User: The target is a DUF7668 domain-containing protein: MESVPVVKDEHRQQPVPSEWRETFRSIVEAFRFGDLRLSAGVEQVAPIDASLAENIAGNLKAYGGRLASLPEEAWDTSVCQWQGEYWEVLVDLFTEQEGAVDLVLSACVKEDGARYAFEVLLVYVP
The starting minibinder, 89 residues long, is: SWVEFARKLIEEYERMVNDPDIDEDDLKKMFKLALIFMGGLLKKSPPTPEFRELKRRHEEANRKYKEKFAEHRERKRREREGGEGGRRR

Here is the predicted structure of the unmutated complex.
Amino acid sequence: MESVPVVKDEHRQQPVPSEWRETFRSIVEAFRFGDLRLSAGVEQVAPIDASLAENIAGNLKAYGGRLASLPEEAWDTSVCQWQGEYWEVLVDLFTEQEGAVDLVLSACVKEDGARYAFEVLLVYVP
Amino acid sequence: SWVEFARKLIEEYERMVNDPDIDEDDLKKMFKLALIFMGGLLKKSPPTPEFRELKRRHEEANRKYKEKFAEHRERKRREREGGEGGRRR
């Protein structure tokens, strides 16, 4: 069983669908190389405005360490849930120094014709 | 009802953050589920007394989650130092 489907269920969380995972990896890679605005463009992902980018940069810097590329194990604990018109998605982040940490990438995903549109909402620090 | 479901969710999250033996992956999933559900509830519900209490309980559980994860990070750091026994990489 290798493919996780896209599911619209307002009452149950789901694993992050397999078809969205490369997009989230791309977002994290952009952050790793300092593009917190996503200005170079990530396919299907809205750019991040300056205010939010500064907040994300501050949270990452204060947390410490360097973001790692999302490993396959990220999908074991990441979740999404349909909210009626969009999915809310929470993806655990990793650092090279510590591996799994308690930073969480929050995004929303909407249908956009036959594809999906992604928007980063925040990097959450508990 | 949404409020009743939220109450059950927060009760389970509270139980899990207070359990010294909880599986950390399970706790991480519950943390995220609570974030999603309480975020949706904030958008949909008027500020009734029950809603305000659930919000307070959620915030307190998040504080305990943060403390628990900070303890986990410290333990992991100690294990790396002790478990590596001076080995070079």
């Amino acid at each position: 069983m290798e493919s996780v489907p896209v599911v619209k269920d307002e009452h149950r969380q789901q694993p992050v669908p397999s078809e969205w995972r490369e997009t989230f990896r791309s977002i994290v890679e952009a952050f790793r190389f300092g593009d917190l605005r996503l200005s170079a463009g990530v396919e299907q992902v809205a750019p991040i405005d300056a205010s939010l980018a500064e907040n994300i940069a501050g949270n990452l810097k204060a947390y410490g360490g360097r973001l790692a590329s999302l490993p396959e194990e990220a999908w074991d604990t990441s979740v999404c849930q349909w909210q009626g018109e969009y999915w809310e998605v929470l993806v655990d982040l990793f650092t090279e120094q510590e591996g799994a940490v308690d930073l969480v990438l929050s995004a929303c995903v909407k249908e956009d014709g036959a594809r999906y549109a992604f928007e980063v909402l925040l990097v959450y620090v508990p | 009802s949404w409020v009743e479901f939220a109450r059950k969710l927060i009760e389970e999250y509270e139980r899990m953050v207070n359990d010294p033996d909880i599986d950390e992956d399970d706790l991480k999933k519950m943390f995220k589920l609570a974030l999603i559900f309480m975020g949706g509830l904030l958008k949909k519900s008027p500020p009734t007394p029950e809603f305000r209490e659930l919000k307070r309980r959620h915030e307190e559980a998040n504080r305990k989650y943060k403390e628990k994860f900070a303890e986990h990070r410290e333990r992991k750091r100690r294990e790396r130092e002790g478990g590596e026994g001076g080995r070079r990489r």
Where do they meet?

Model: Binder helix 2 lies across target strand residues Val79, Gln81, Glu88, Leu90 and Asp92. Helix 3 meets target Tyr63, Glu98, Asp102 and Pro126, while helix 1 reaches target His11. All structures and outcomes here are computed predictions, plausible but untested.

User: Binder Lys32, in helix 2, salt-bridges target Asp92, hydrogen-bonds to the Thr77 backbone and touches Ser78, Val79 and Leu90. How would you categorise K32A?

Model: Affinity-reducing, by prediction, with no reliable placement on the target. Alanine probably lacks both the reach and the charge for those contacts.

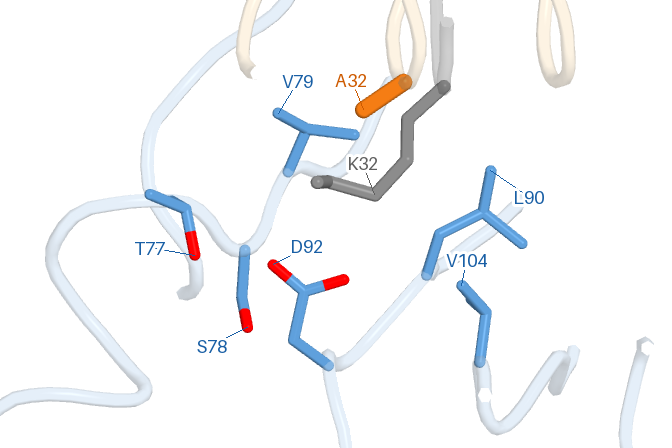
K32A overlaid on the parent's pose near target Thr77 and Asp92, with the old side chain gray, the new orange and target residues blue. Here and below, any dashes link polar atoms that lie close in one sampled model; the text goes by what most predictions agree on, which may be fewer bonds.

User: Binder Lys43, in helix 2, grazes target Tyr86. Is the K43R mutant a stronger binder?

Model: Yes, it is predicted to be much stronger, and becomes the parent sequence for further changes. Arg43 holds no steady contact, so the cause is unclear. Elsewhere, binder Phe5 replaces Trp2 against target His11, and binder Lys28 meets target Thr77.

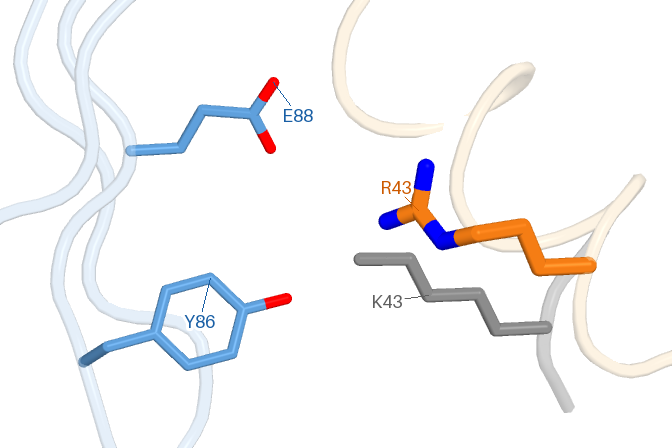
K43R beside target Tyr86 and Glu88.

User: In helix 2, binder Lys29 rests on target Thr77 and Val79, and binder Lys32 pairs with target Asp92. After K29H and K32L, does the binder attach better?

Model: No, it is expected to attach far less well, and its position is uncertain. Leucine cannot form the salt bridge, though either change may contribute.

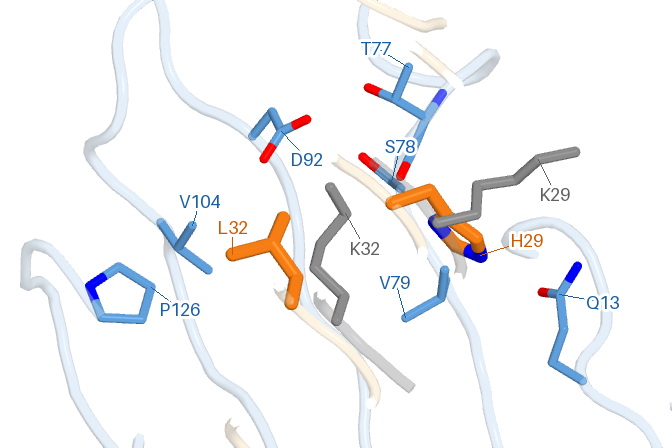
K29H and K32L overlaid on the parent's pose near target Thr77, Val79 and Asp92.

User: Binder Arg80, in helix 3, only brushes target Gln97 and Glu98. Does R80L make the binder stick better?

Model: No, predicted binding is much worse. Leu80 still skims target Gln97. Losing a positive charge near acidic Glu98 may matter, but such faint contacts hardly explain the drop.

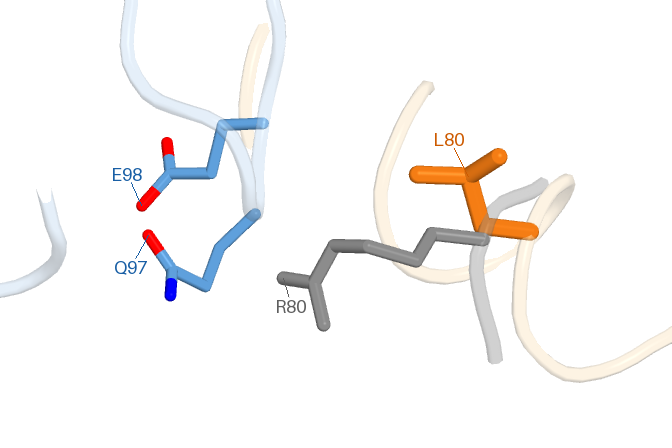
R80L beside target Gln97 and Glu98.

User: How would you categorise K29Q with R80K, changing the binder's lysine on target Thr77 and Val79 and its arginine near target Glu98?

Model: Strongly affinity-reducing in the model, with no dependable pose. Keeping a positive charge at position 80 is not enough in this pair, whose effects cannot be separated.

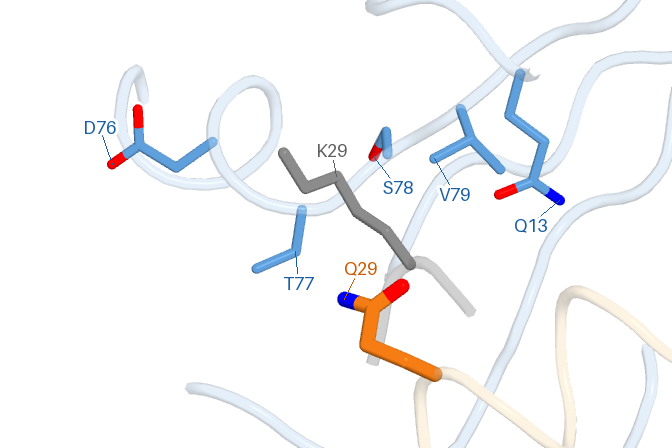
K29Q near target Thr77 and Val79.

User: Is the R80H mutant, replacing that same arginine beside target Gln97 and Glu98, a stronger binder?

Model: No, it is computed to be far weaker and cannot be placed reliably. Histidine is shorter and mostly neutral. Taken together, the replacements suggest a preference for arginine's long, charged guanidinium side chain.

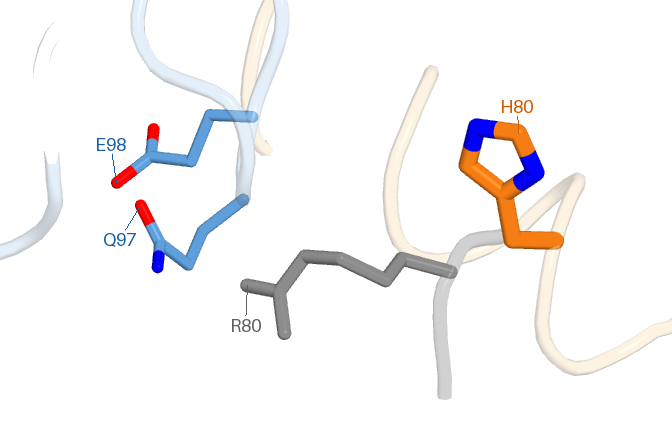
R80H overlaid on the parent's pose near target Gln97 and Glu98.

User: Binder Arg43 has no stable partner, while Phe69, in helix 3, lies against target Val101 and Asp102. After R43L and F69W, is attachment better?

Model: No, predicted attachment is far poorer. Trp69 keeps those contacts and adds target Ala100, while binder Leu43 remains unpartnered. The contacts leave this unexplained, though giving up the favorable Arg43 may contribute.

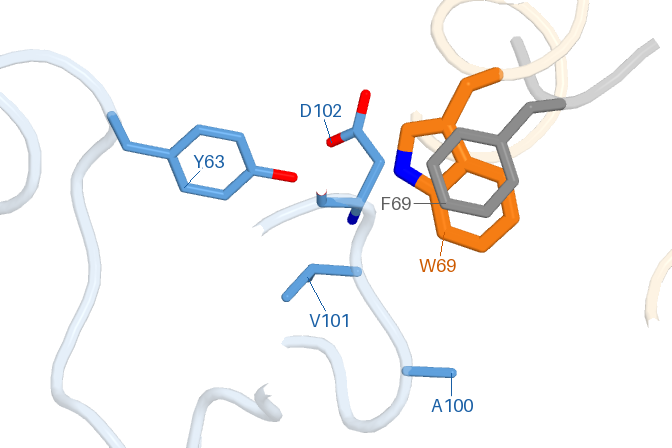
F69W near target Ala100, Val101 and Asp102.

User: Binder Phe5, in helix 1, touches target His11, and binder Ile36, in helix 2, covers target Gln81, Glu88 and Leu90. Do F5A and I36N improve binding?

Model: No, modelled binding is much worse, with no clear docking position. Alanine removes a ring and asparagine puts a polar group against target Leu90, so both could weaken packing.

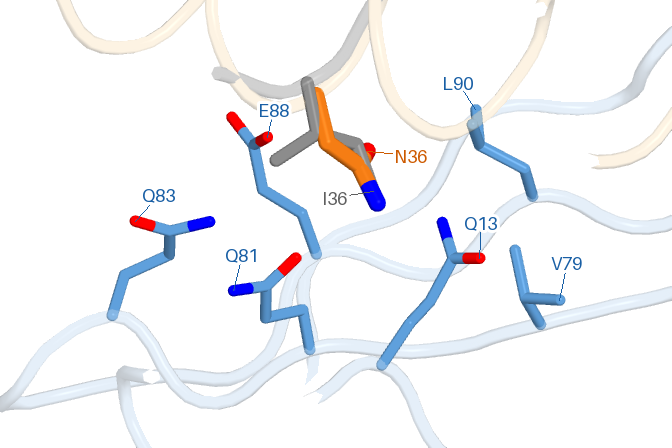
I36N near target Gln81, Glu88 and Leu90.

User: How would you categorise F5L alone, replacing the binder's ring against target His11?

Model: Strongly affinity-reducing, by prediction, and the pose is doubtful. Hydrophobicity alone seems insufficient: the flat ring may suit histidine better, or support the binder's own fold.

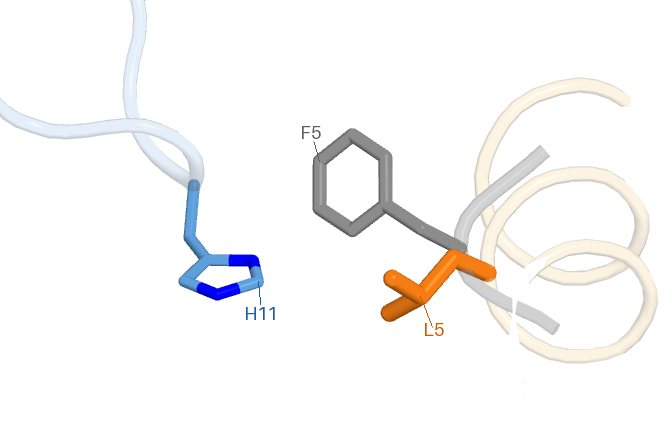
F5L overlaid on the parent's pose beside target His11.

User: Binder Ile36 sits on target Gln81, Glu88 and Leu90, and binder Phe69 on target Val101 and Asp102. Is the mutant with I36E and F69Y stronger?

Model: No, it is predicted to be far weaker, without a trustworthy pose. Glutamate may repel target Glu88 and pack poorly on Leu90, but tyrosine's share is unknown.

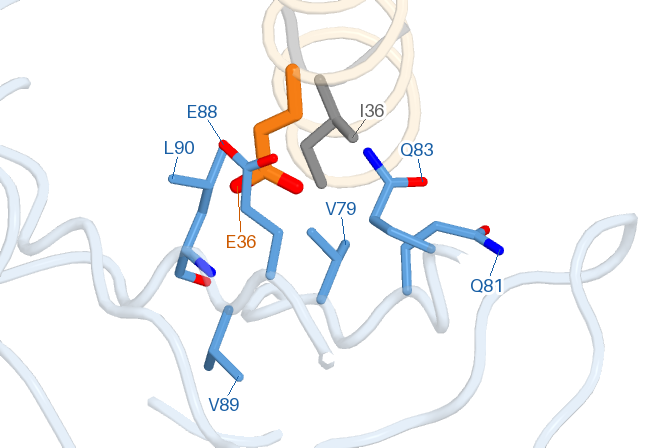
I36E overlaid on the parent's pose near target Gln81, Glu88 and Leu90.

User: In helix 2, binder Lys29 touches target Thr77 and Val79, and binder Phe31 leans on target Pro126. After K29R and F31V, does the binder attach better?

Model: No, it is expected to attach much less well. Arg29 keeps target Thr77 and hydrogen-bonds to the Asp76 backbone, but binder Val31 scarcely reaches the proline. Lost ring packing is one possible cause, though neither change is isolated.

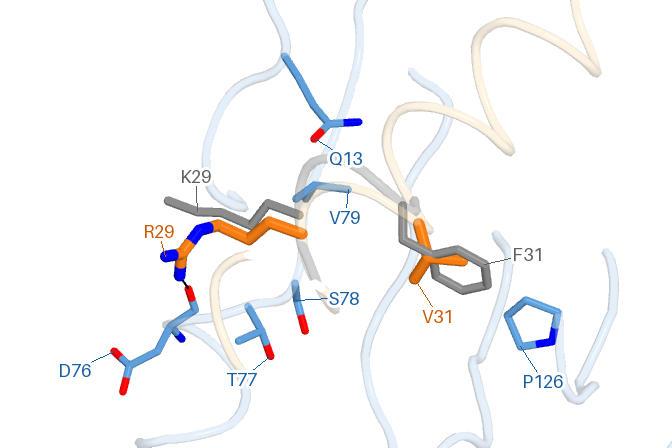
K29R and F31V near target Asp76, Thr77 and Pro126.

User: Binder Glu24, in helix 2, has no lasting contact, and Phe69 touches target Val101 and Asp102. Do E24Y and F69R make it stick better?

Model: Yes, predicted binding improves, and both enter the parent sequence. Arg69 lies against target Asp102 and hydrogen-bonds to the Pro126 backbone, while binder Tyr24 grazes that aspartate. Binder Lys28 now salt-bridges target Asp92 and bonds to the Val101 backbone. Removing an acid and adding a base plausibly suits this acidic surface, but neither earns sole credit.

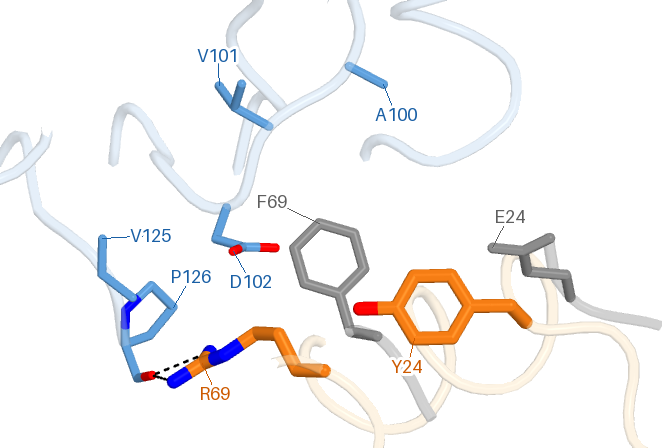
E24Y and F69R near target Val101, Asp102 and Pro126.

User: How would you categorise K29M, replacing the binder's lysine on target Thr77 and Val79?

Model: Affinity-reducing in the model. Methionine keeps target Thr77 but loses Val79. Lysine's fit, perhaps helped by its charge near target Asp76, seems preferable.

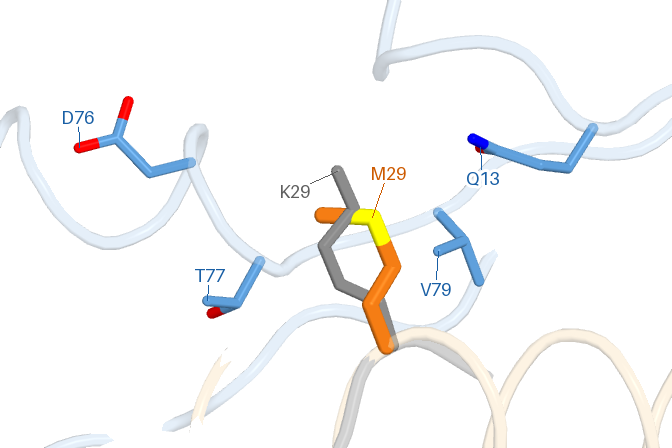
K29M near target Asp76, Thr77 and Val79.

User: Binder Lys32 still bonds to target Asp92 and the Thr77 backbone while touching Val79 and Leu90. Is the K32M mutant stronger?

Model: No, it is computed to be weaker. Methionine fits against target Val79, Leu90 and Val104, but forms neither polar bond. Packing apparently cannot replace lysine's charged tip.

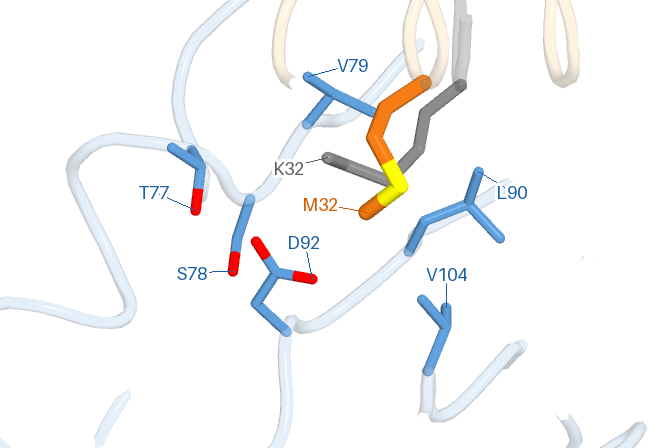
K32M near target Val79, Leu90, Asp92 and Val104.

User: Binder Lys76, in helix 3, hydrogen-bonds to the backbones of target Glu98 and Ala100. After K76T, is attachment better?

Model: No, it is predicted to be about as before, so Lys76 stays. Threonine makes no persistent contact. The lost bonds may be worth little because water competes for them.

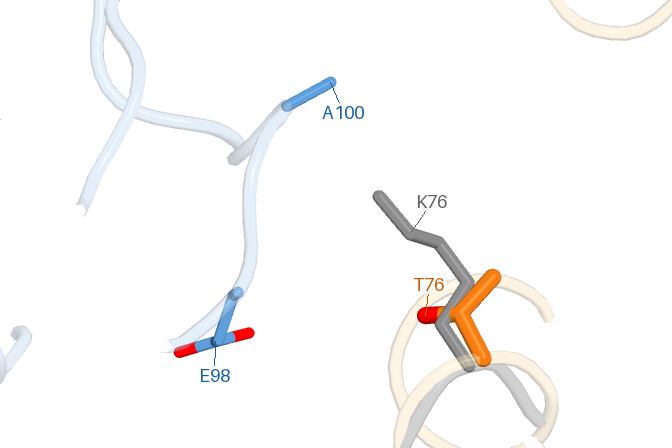
K76T near target Glu98 and Ala100.

User: Binder Pro49, in helix 3, has no regular contact with the target. Does P49E improve binding?

Model: No, modelled binding stays roughly level, and the parent sequence keeps proline. Glutamate finds no partner either, probably because it sits away from the interface.

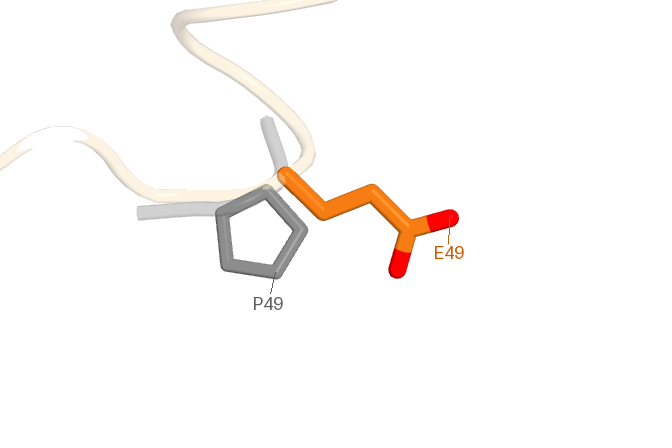
P49E, with no target residue close enough to draw.

User: Binder Trp2, in helix 1, rests against target Glu10 and His11, while binder Phe51, in helix 3, has no steady target contact. How would you categorise W2D with F51V?

Model: Affinity-enhancing, by prediction, and both are kept. Asp2 hydrogen-bonds to target His11, despite sitting near the like-charged Glu10. Target Gln13 gains packing from binder Phe5 and a hydrogen bond from the binder's Leu33 backbone. These gains may outweigh the repulsion, although Val51 could also help indirectly.

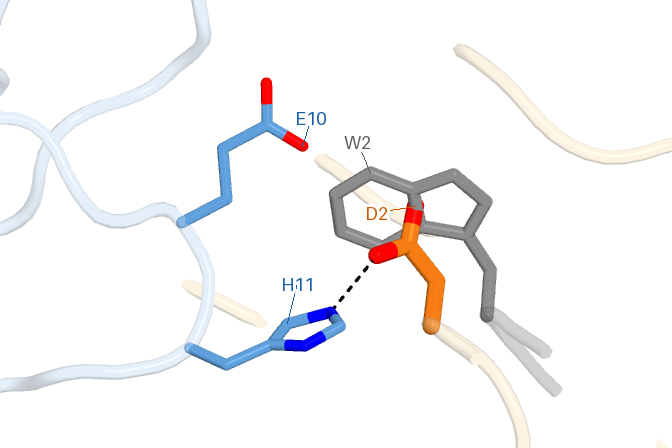
W2D beside target Glu10 and His11.

User: Which design ranks highest overall?

Model: The mutant carrying W2D, E24Y, K43R, F51V and F69R, predicted to bind far better than the start, with a confidently modelled interface: SDVEFARKLIEEYERMVNDPDIDYDDLKKMFKLALIFMGGLLRKSPPTPEVRELKRRHEEANRKYKEKRAEHRERKRREREGGEGGRRR

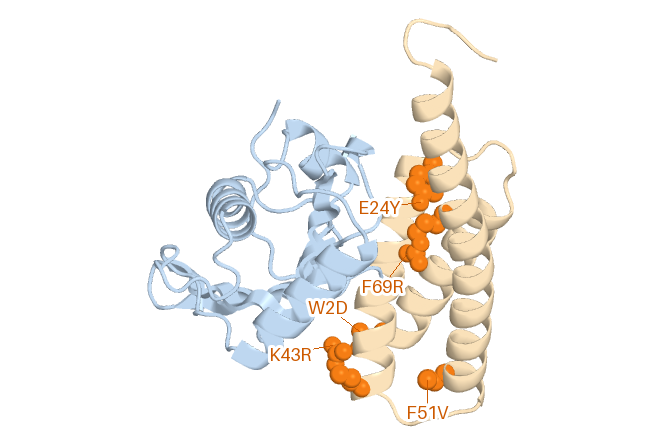
The whole final complex, with the target pale blue, the binder pale orange and side chains differing from the start as orange spheres.

User: What does this target want from a binder?

Model: The predictions favor positive side chains around a hydrophobic patch. On binder helix 2, that means Lys32 and Lys28 at target Asp92, and Lys29 over target Thr77 and Val79. Hydrophobic Ile36 on target Leu90 and aromatic Phe31 on target Pro126 also appear useful, though their evidence comes from paired changes.

They also favor the binder's aromatic Phe5 at target His11, and arginine at binder positions 43 and 80, which in the final model meet target Tyr86 and Glu98 respectively. Binder Arg73, never varied, engages target Tyr63 and Glu98. Arg69 near target Asp102 and Asp2 at target His11 are each supported only as half of a pair.

Avoid neutralising binder Lys29, Lys32 or Arg80, removing the Phe5 ring or, more tentatively, making position 36 polar. Binder positions 49 and 76 look more tolerant.